Interviewer: The target is the ATP-binding protein of an ABC transporter from Desulfovibrio, and the binder is a nanobody. What is the site like?

Designer: It combines helical and loop residues, many of them aromatic or aliphatic. All structures and outcomes here are computed, not measured, with each effect coming from a comparison of modelled interfaces.

Interviewer: The target sequence is: MLRAKDIRAAYGTDEILHGVDIDLHPGEAVALLGPNGSGKTTLLRVLAGSLTPTAGTVHLQDADIRRLSPRERARRVAVLSQRSAAPQGMTALQMVLLGRYPWLGWWGSYSAEDRRIAHEALEETGALSLAARQVSELSGGELQRVALARTLAQQSPVLLLDELAAGLDLARMLELFDLLERRRRAGAALLLVMHDCNLAAQYATRLLGLREGRVLFDGPVRRCFTAENLRALYAVDLHIVPHPRNGLPQALPLRPRGPEYREVSPHDA

The starting nanobody is: QLQLVESGGGLVQAGGSMRLSCAASRNVTLMMMGWHRQAPGKQRELVAKIFGEFIDYADSVKGRFTISRDNTKNTVYLQMNSLKVEDTAVYYCAALNVETEADYWGQGTQVTVSS

Predicted starting complex, target first:
């Protein structure tokens, strides 16, 4: 679906990515983890085609991204990133319909199907009631749901999602991940830039750990979600336990021990 | 009502350059804007379009023509470089409301490329 090999990227002479390999396959959800400054946003931009790498290649459905027009690229990959301003004078529905642009005819308008897709995307993200609102009047959380709806309306097989769930309450966040799970099961390939490793363990199929522009680990959650890997990635010690309902690994922080705390021995029980 | 007025056409030698302008009577930021052309005896064809951040070109003009817009002036431009005799046509600015299919056309401006 998406294949990147030996990706090197720089801003001027400051090399950020140092030979990164990544593949996304249909039905996978890859959580991209790593500390700030590890190159996650740079990698996402290279995979989206908005930043030209200094070396390596990116293929979308076996087509070299450099040979695709912006419209052809948008049919294959959709990106939700940190974006600047919403277009002025635009309703939420109009903004979501922009996701259908790659599918418009050469000189034509949105079809009834395009409108249906846009409405469904607004409903899925809990933003249907905002459809007639001006995007300039939306809160940050409201705008985020509308922007996600636009991304979903594009119906690209590859979704690159940055800072998903930032600023959402727990209930809305879980609804969002359930939506993404349905898209993954329907065959979408997802790359999720995430801060919360515990959510990544529950909702991703694979983890990709990025540090200082290099991949430290890439593999199934059960294999890669380990205290050793998380220590290598974040420089913190975490206790890994299985989730009681599904057995997927979860990381518990360790509070620094003071004089009043003692480790409980099995013999003391 | 929307009015579109083209300017910048004229005579140019093959290999030369020319810039067309299309002034809109009101804000067109949310419309698909395009340049169409019609050579004598031929059907009108879209050569370039812009909608939001999306720009597309006909194969016959890729690499030679550049469409752009200045929303503060409600103006759309077509920069035509490396002009060929076959680029000779009347060039029309058009605006399409992608939600209603309503479209609006300018009067056209003649571009003549001499060998």
């Amino acid at each position: 679906m998406l294949r990147a090999k030996d990706i090197r990227a720089a801003y001027g002479t400051d090399e950020i990515l140092h030979g990164v390999d990544i593949d996304l396959h249909p039905g996978e959800a890859v959580a991209l983890l790593g500390p700030n400054g590890s190159g996650k946003t740079t990698l996402l931009r290279v995979l989206a085609g908005s930043l030209t790498p200094t070396a390596g290649t990116v293929h979308l459905q076996d087509a070299d991204i450099r040979r695709l027009s912006p419209r052809e690229r948008a049919r294959r990959v959709a990106v939700l990133s940190q974006r600047s301003a919403a277009p002025q004078g635009m309703t939420a529905l109009q903004m979501v319909l922009l996701g259908r642009y790659p599918w418009l005819g050469w000189w034509g308008s949105y079809s009834a199907e395009d409108r249906r897709i846009a409405h469904e995307a607004l409903e899925e993200t809990g933003a249907l009631s905002l459809a007639a609102r001006q995007v300039s009047e939306l809160s940050g959380g409201e705008l985020q749901r509308v922007a996600l709806a636009r991304t979903l309306a594009q119906q690209s097989p590859v979704l690159l999602l940055d800072e998903l769930a930032a600023g959402l309450d727990l209930a809305r966040m879980l609804e969002l991940f359930d939506l993404l799970e349905r898209r993954r099961r329907a065959g979408a390939a997802l790359l999720l830039v995430m801060h919360d490793c515990n959510l990544a363990a529950q909702y991703a199929t694979r983890l990709l750990g990025l540090r200082e522009g290099r991949v430290l680990f890439d593999g199934p959650v059960r294999r890669c979600f380990t205290a050793e890997n998380l220590r290598a990635l974040y420089a913190v010690d975490l206790h890994i336990v299985p989730h009681p309902r599904n057995g997927l690994p979860q990381a518990l922080p360790l509070r620094p021990r003071g004089p009043e705390y003692r480790e409980v021995s099995p013999h003391d029980a | 009502q929307l009015q579109l007025v083209e300017s910048g056409g004229g005579l140019v030698q093959a290999g030369g350059s020319m810039r067309l302008s299309c002034a809109a009577s009101r804000n067109v930021t949310l419309m698909m804007m395009g340049w169409h052309r019609q050579a004598p005896g031929k059907q009108r064809e879209l050569v370039a379009k812009i909608f939001g951040e999306f720009i597309d070109y006909a194969d016959s003009v890729k690499g030679r023509f550049t469409i752009s817009r200045d929303n503060t002036k409600n103006t759309v431009y077509l920069q035509m470089n490396s002009l060929k005799v076959e680029d000779t046509a009347v060039y029309y600015c058009a605006a399409l409301n992608v939600e209603t299919e309503a479209d609006y056309w300018g009067q056209g401006t003649q571009v003549t490329v001499s060998s």

Numbering runs sequentially along each chain, with no antibody scheme. The first step on the binder is Asp56→Gln. What happens?

Designer: Asp56, in CDR2, hydrogen-bonds to target Tyr101 and rests against target Trp106. Glutamine is predicted to weaken binding. The variant has no reliable modelled placement, so either the lost charge or the extra length could be responsible.

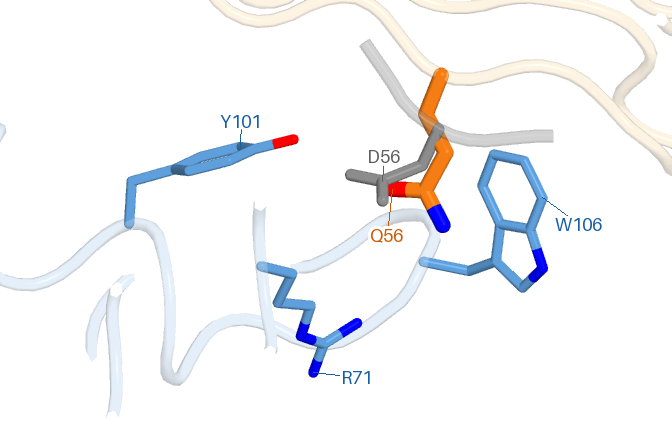
Asp56→Gln with target Arg71, Tyr101 and Trp106, showing the old side chain in gray, the new in orange and target residues in blue. Throughout, dashed lines are the polar contacts of just the one model drawn; the text counts only contacts that most of the models share.

Interviewer: What about Leu96→Met, in CDR3?

Designer: Leu96 lies against target Trp107 and Gly108. Predicted binding is essentially unchanged, so leucine stays. Methionine loses Gly108 but keeps Trp107, which may be the more important contact.

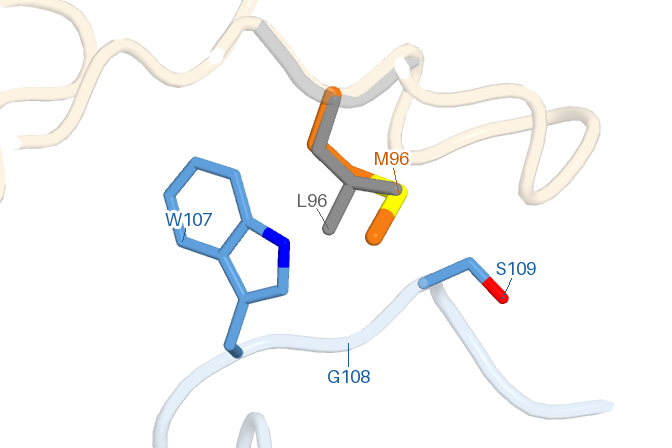
Leu96→Met beside target Trp107, Gly108 and Ser109.

Interviewer: And Val98→Thr/Glu101→Gln?

Designer: In CDR3, Val98 touches target Tyr110 and shares a backbone hydrogen bond with it, while Glu101 hydrogen-bonds to target Ser109. The pair gives a poorer predicted binder. Its contacts are uncertain; threonine may be too polar beside the ring, but neither substitution is isolated.

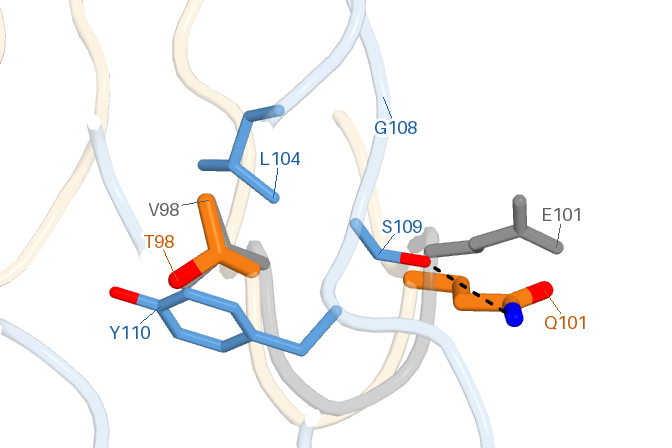
Val98→Thr/Glu101→Gln with target Leu104, Gly108, Ser109 and Tyr110.

Interviewer: How does Phe51→Trp/Glu99→Ala fare?

Designer: Phe51, in CDR2, nestles among target Leu98, Tyr101 and Tyr110. Glu99, in CDR3, hydrogen-bonds to target Gln94 and, through its backbone, to target Arg115. This step is expected to hurt. No dependable structure emerges to distinguish crowding by tryptophan from loss of the glutamate.

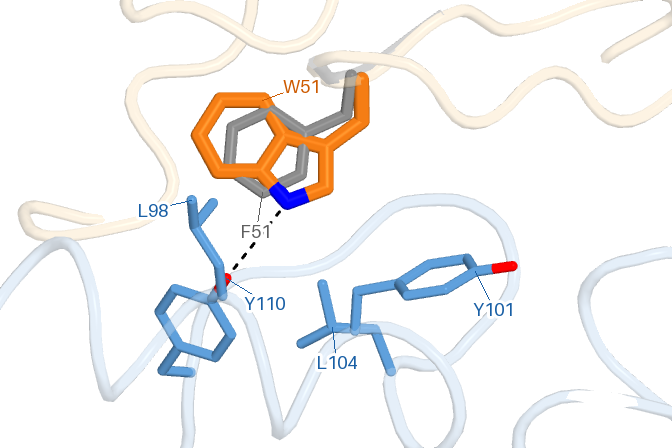
Phe51→Trp among target Leu98, Tyr101, Leu104 and Tyr110.

Interviewer: What does Ala94→Ile do?

Designer: Ala94, at the base of CDR3, meets target Trp107. The variant is predicted to bind more weakly. Its position on the target is unresolved, though a branched side chain plausibly needs more room than the tryptophan leaves.

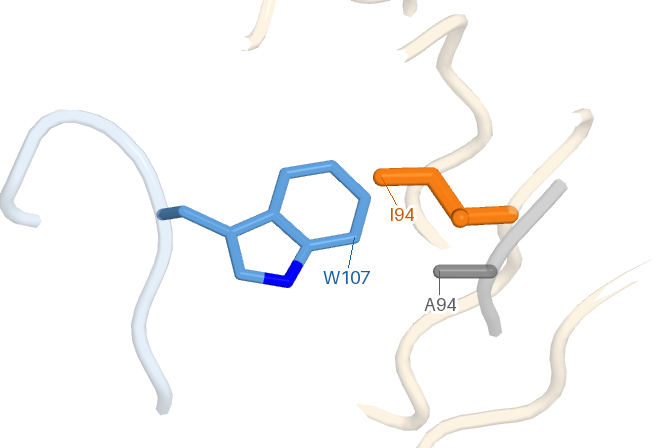
Ala94→Ile next to target Trp107.

Interviewer: And Asp56→Arg?

Designer: The starting design is still the current lead, with Asp56 contacting target Tyr101 and Trp106. Arginine makes it a poorer predicted binder. The new contacts cannot be trusted, but a positive charge may be unwelcome where binder Lys49 already lies near target Arg71.

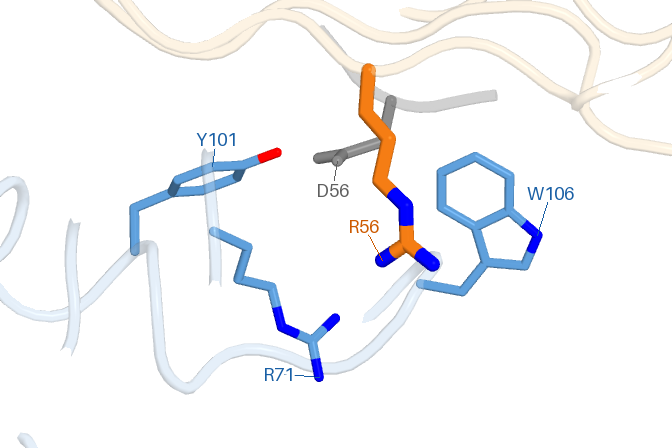
Asp56→Arg with target Arg71, Tyr101 and Trp106.

Interviewer: What comes of Glu101→Ser?

Designer: Binder Glu101 both leans on target Ser109 and hydrogen-bonds to it. The serine version is predicted to bind more tightly and becomes the current lead. The hydrogen bond survives, suggesting that a short, neutral side chain supplies it at less cost in lost flexibility and displaced water.

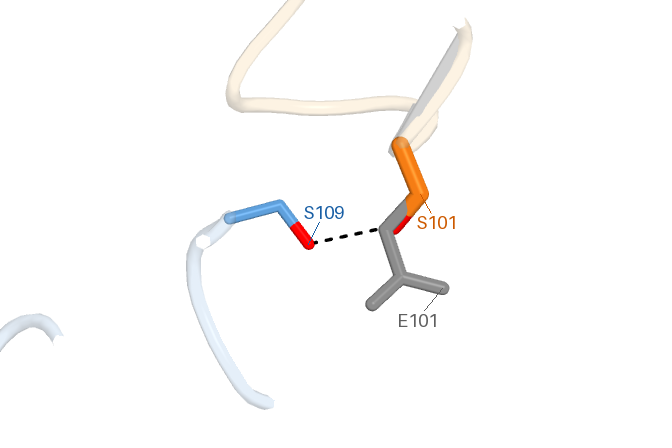
Glu101→Ser beside target Ser109.

Interviewer: How about Lys49→Gly/Asp103→Phe?

Designer: Lys49, in CDR2, lies along target Trp106 and hydrogen-bonds to its backbone, despite the nearby target Arg71. Asp103, in CDR3, only grazes target Trp107. Together the substitutions are predicted to weaken binding greatly, and both are dropped. No credible arrangement is modelled. Removing lysine's hold on Trp106 could explain it, but the bulky phenylalanine may contribute.

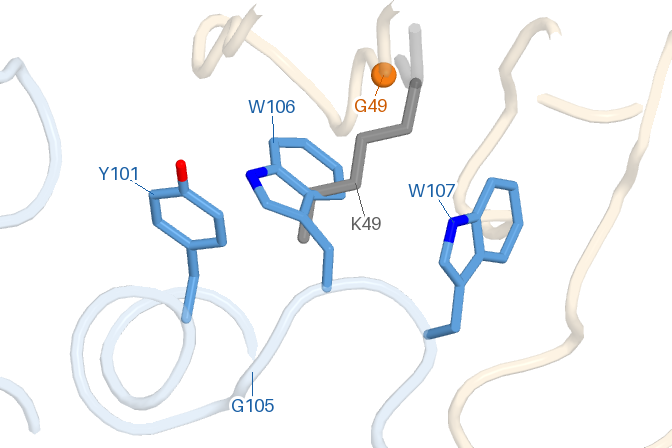
Lys49→Gly with target Tyr101, Gly105, Trp106 and Trp107.

Interviewer: And Val98→Leu?

Designer: Binder Val98 has its side-chain contact and backbone bond with target Tyr110. Leucine is expected to help, and it joins the current lead. It keeps both interactions and also reaches target Tyr101, Leu104 and Ser109, probably filling a hydrophobic hollow more completely. Elsewhere, binder Glu99 gains contact with target Leu97, while binder Asp56 loses its hydrogen bond to target Tyr101.

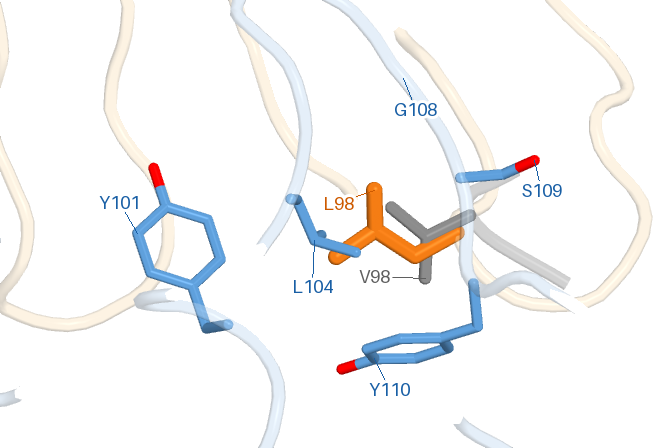
Val98→Leu among target Tyr101, Leu104, Ser109 and Tyr110.

Interviewer: What happens with Asp56→Leu?

Designer: Asp56 now simply rests against target Trp106. The leucine variant is a far poorer predicted binder, so aspartate stays. There is no reliable geometry to inspect. Since the Tyr101 bond is already absent, and glutamine and arginine also fare badly, the negative charge may be what matters.

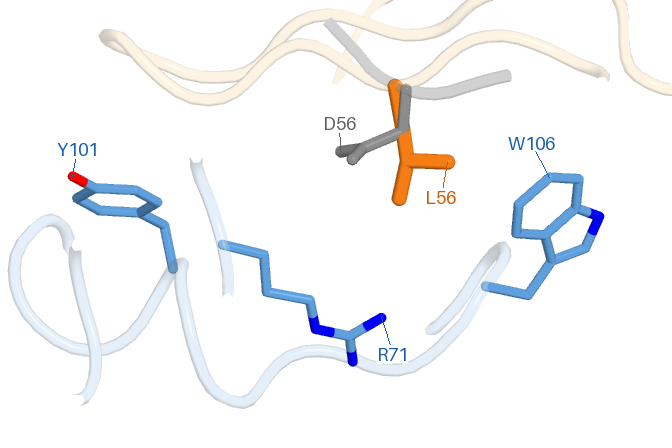
Asp56→Leu with target Arg71, Tyr101 and Trp106.

Interviewer: What about Glu99→Val/Asp103→Glu?

Designer: Glu99 hydrogen-bonds to target Gln94, touches target Leu97 and Tyr110, and has its backbone bond to target Arg115. Asp103 just brushes target Trp107. The pair is predicted to strengthen binding and is carried forward. Val99 gives up Gln94 and Leu97 but keeps Tyr110 and the backbone bond, while Glu103 now hydrogen-bonds to Trp107. Glutamate's extra reach likely allows that bond, although the gain cannot be assigned to either substitution alone.

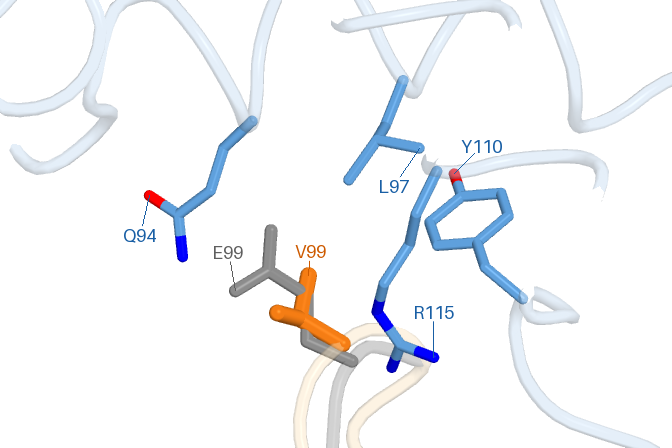
Glu99→Val with target Gln94, Leu97, Tyr110 and Arg115.

Interviewer: And Thr100→Gln?

Designer: Thr100, in CDR3, has no lasting contact with the target. The substitution is expected to hurt and is left out. Glutamine makes only a glancing contact with target Arg115, which does not explain the loss.

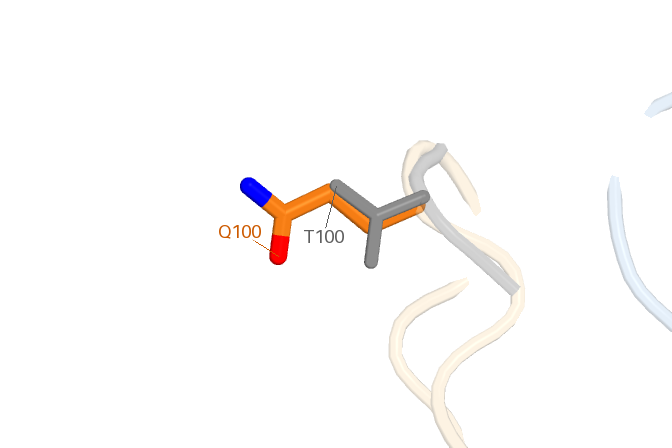
Thr100→Gln, with no target residue near enough to draw.

Interviewer: How does Asp56→Ile/Val99→Tyr turn out?

Designer: In the current lead, Asp56 forms a salt bridge with target Arg71 and touches target Trp106, while Val99 contacts target Tyr110 and Arg115. This variant is predicted to bind more weakly and is not kept. Tyr99 adds contacts with target Gln94 and Leu97, including a hydrogen bond to the Gln94 backbone. Ile56 keeps Trp106 but loses the salt bridge, and binder Phe54 loses target Pro70 and Arg71. That fits a preference for aspartate, though tyrosine may share the blame.

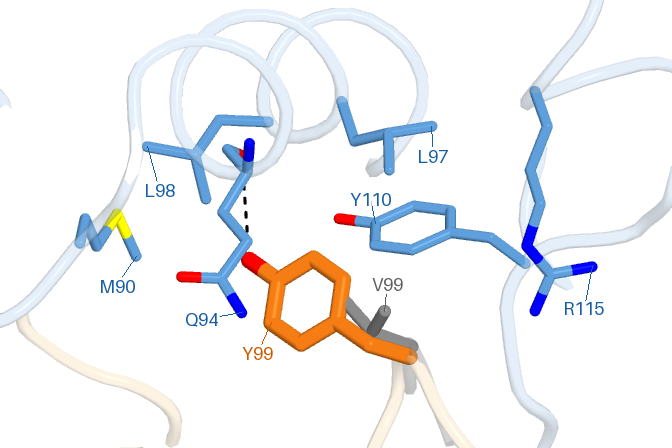
Val99→Tyr with target Gln94, Leu97, Tyr110 and Arg115.

Interviewer: What of Leu96→Met/Leu98→Thr?

Designer: Binder Leu96 sits against target Trp107 and Gly108, and binder Leu98 against target Tyr101, Leu104 and Tyr110. The result is a poorer predicted binder, so both leucines stay. Met96 retains its neighbours, but Thr98 loses target Tyr101, as does binder Met32, although binder Asp56 regains its hydrogen bond there. Methionine alone makes little difference in the starting design, so the smaller, polar threonine is the likelier cause.

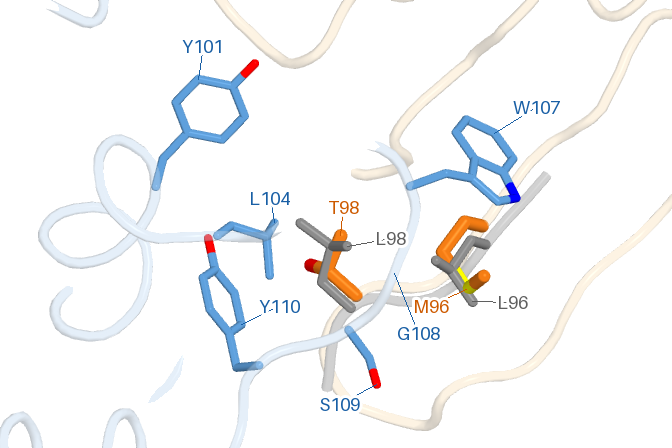
Leu96→Met/Leu98→Thr with target Tyr101, Leu104, Trp107 and Tyr110.

Interviewer: And Tyr57→Arg?

Designer: Tyr57, in CDR2, only skims target Trp106. Predicted binding stays about level, and the current lead keeps tyrosine. Arginine's contact is just as faint, suggesting a peripheral position.

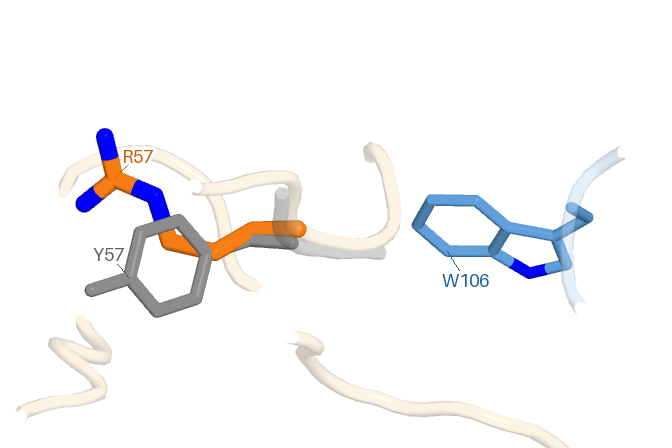
Tyr57→Arg near target Trp106.

Interviewer: What does Gly52→Leu do?

Designer: Gly52, in CDR2, makes no consistent contact with the target. With leucine, the nanobody is predicted to bind more tightly, and the substitution is kept. Leu52 meets target Leu98, probably covering more hydrophobic surface, and binder Leu30 gains target Pro87. Binder Lys49 is no longer close to target Arg71, which may ease repulsion, while binder Met32 and Phe54 lose target Tyr101 and Pro70, respectively.

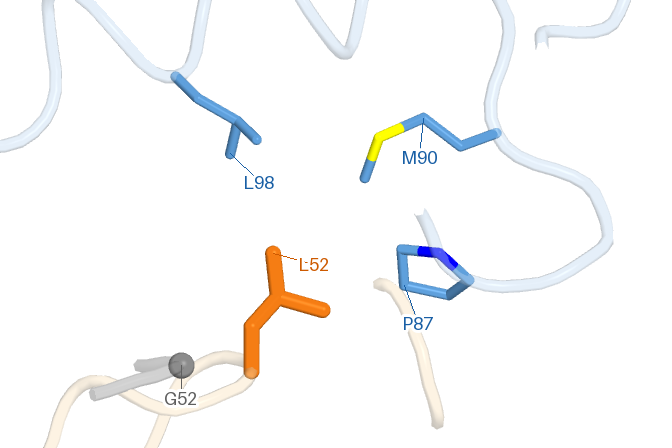
Gly52→Leu with target Pro87, Met90 and Leu98.

Interviewer: Which design is best overall?

Designer: The one carrying Gly52→Leu/Val98→Leu/Glu99→Val/Glu101→Ser/Asp103→Glu. It is a far better predicted binder than the start, and its interface is modelled with confidence.

Its sequence is: QLQLVESGGGLVQAGGSMRLSCAASRNVTLMMMGWHRQAPGKQRELVAKIFLEFIDYADSVKGRFTISRDNTKNTVYLQMNSLKVEDTAVYYCAALNLVTSAEYWGQGTQVTVSS

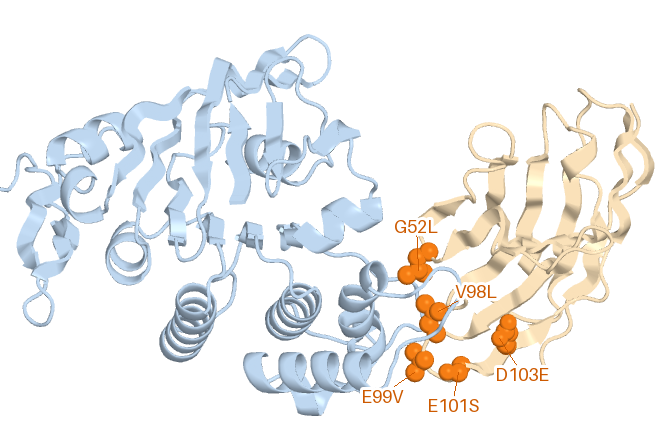
The whole final complex, with the target pale blue, the binder pale orange and side chains that differ from the start as orange spheres.

Interviewer: So what does this target want from a binder?

Designer: The predictions favor a close fit around its neighbouring tryptophans. Target Trp106 is held by binder Leu46, Lys49 and Asp56. Target Trp107 is surrounded by binder Met32, His36, Leu46, a small Ala94 and Leu96, with a hydrogen bond to Glu103.

They also favor hydrophobic cover over target Leu98, Tyr101, Leu104 and Tyr110, supplied by binder phenylalanines at 51 and 54, leucines at 52 and 98, and Val99. The backbone of binder positions 98 and 99 bonds to target Tyr110 and Arg115, and a short serine at binder position 101 suits target Ser109.

In the binder, the predictions argue against replacing Asp56 with a neutral or positive residue, adding bulk at 94, or putting glutamine at 100. Threonine at 98, tryptophan at 51 and removal of Lys49 also look unfavorable, though that evidence comes only from paired substitutions.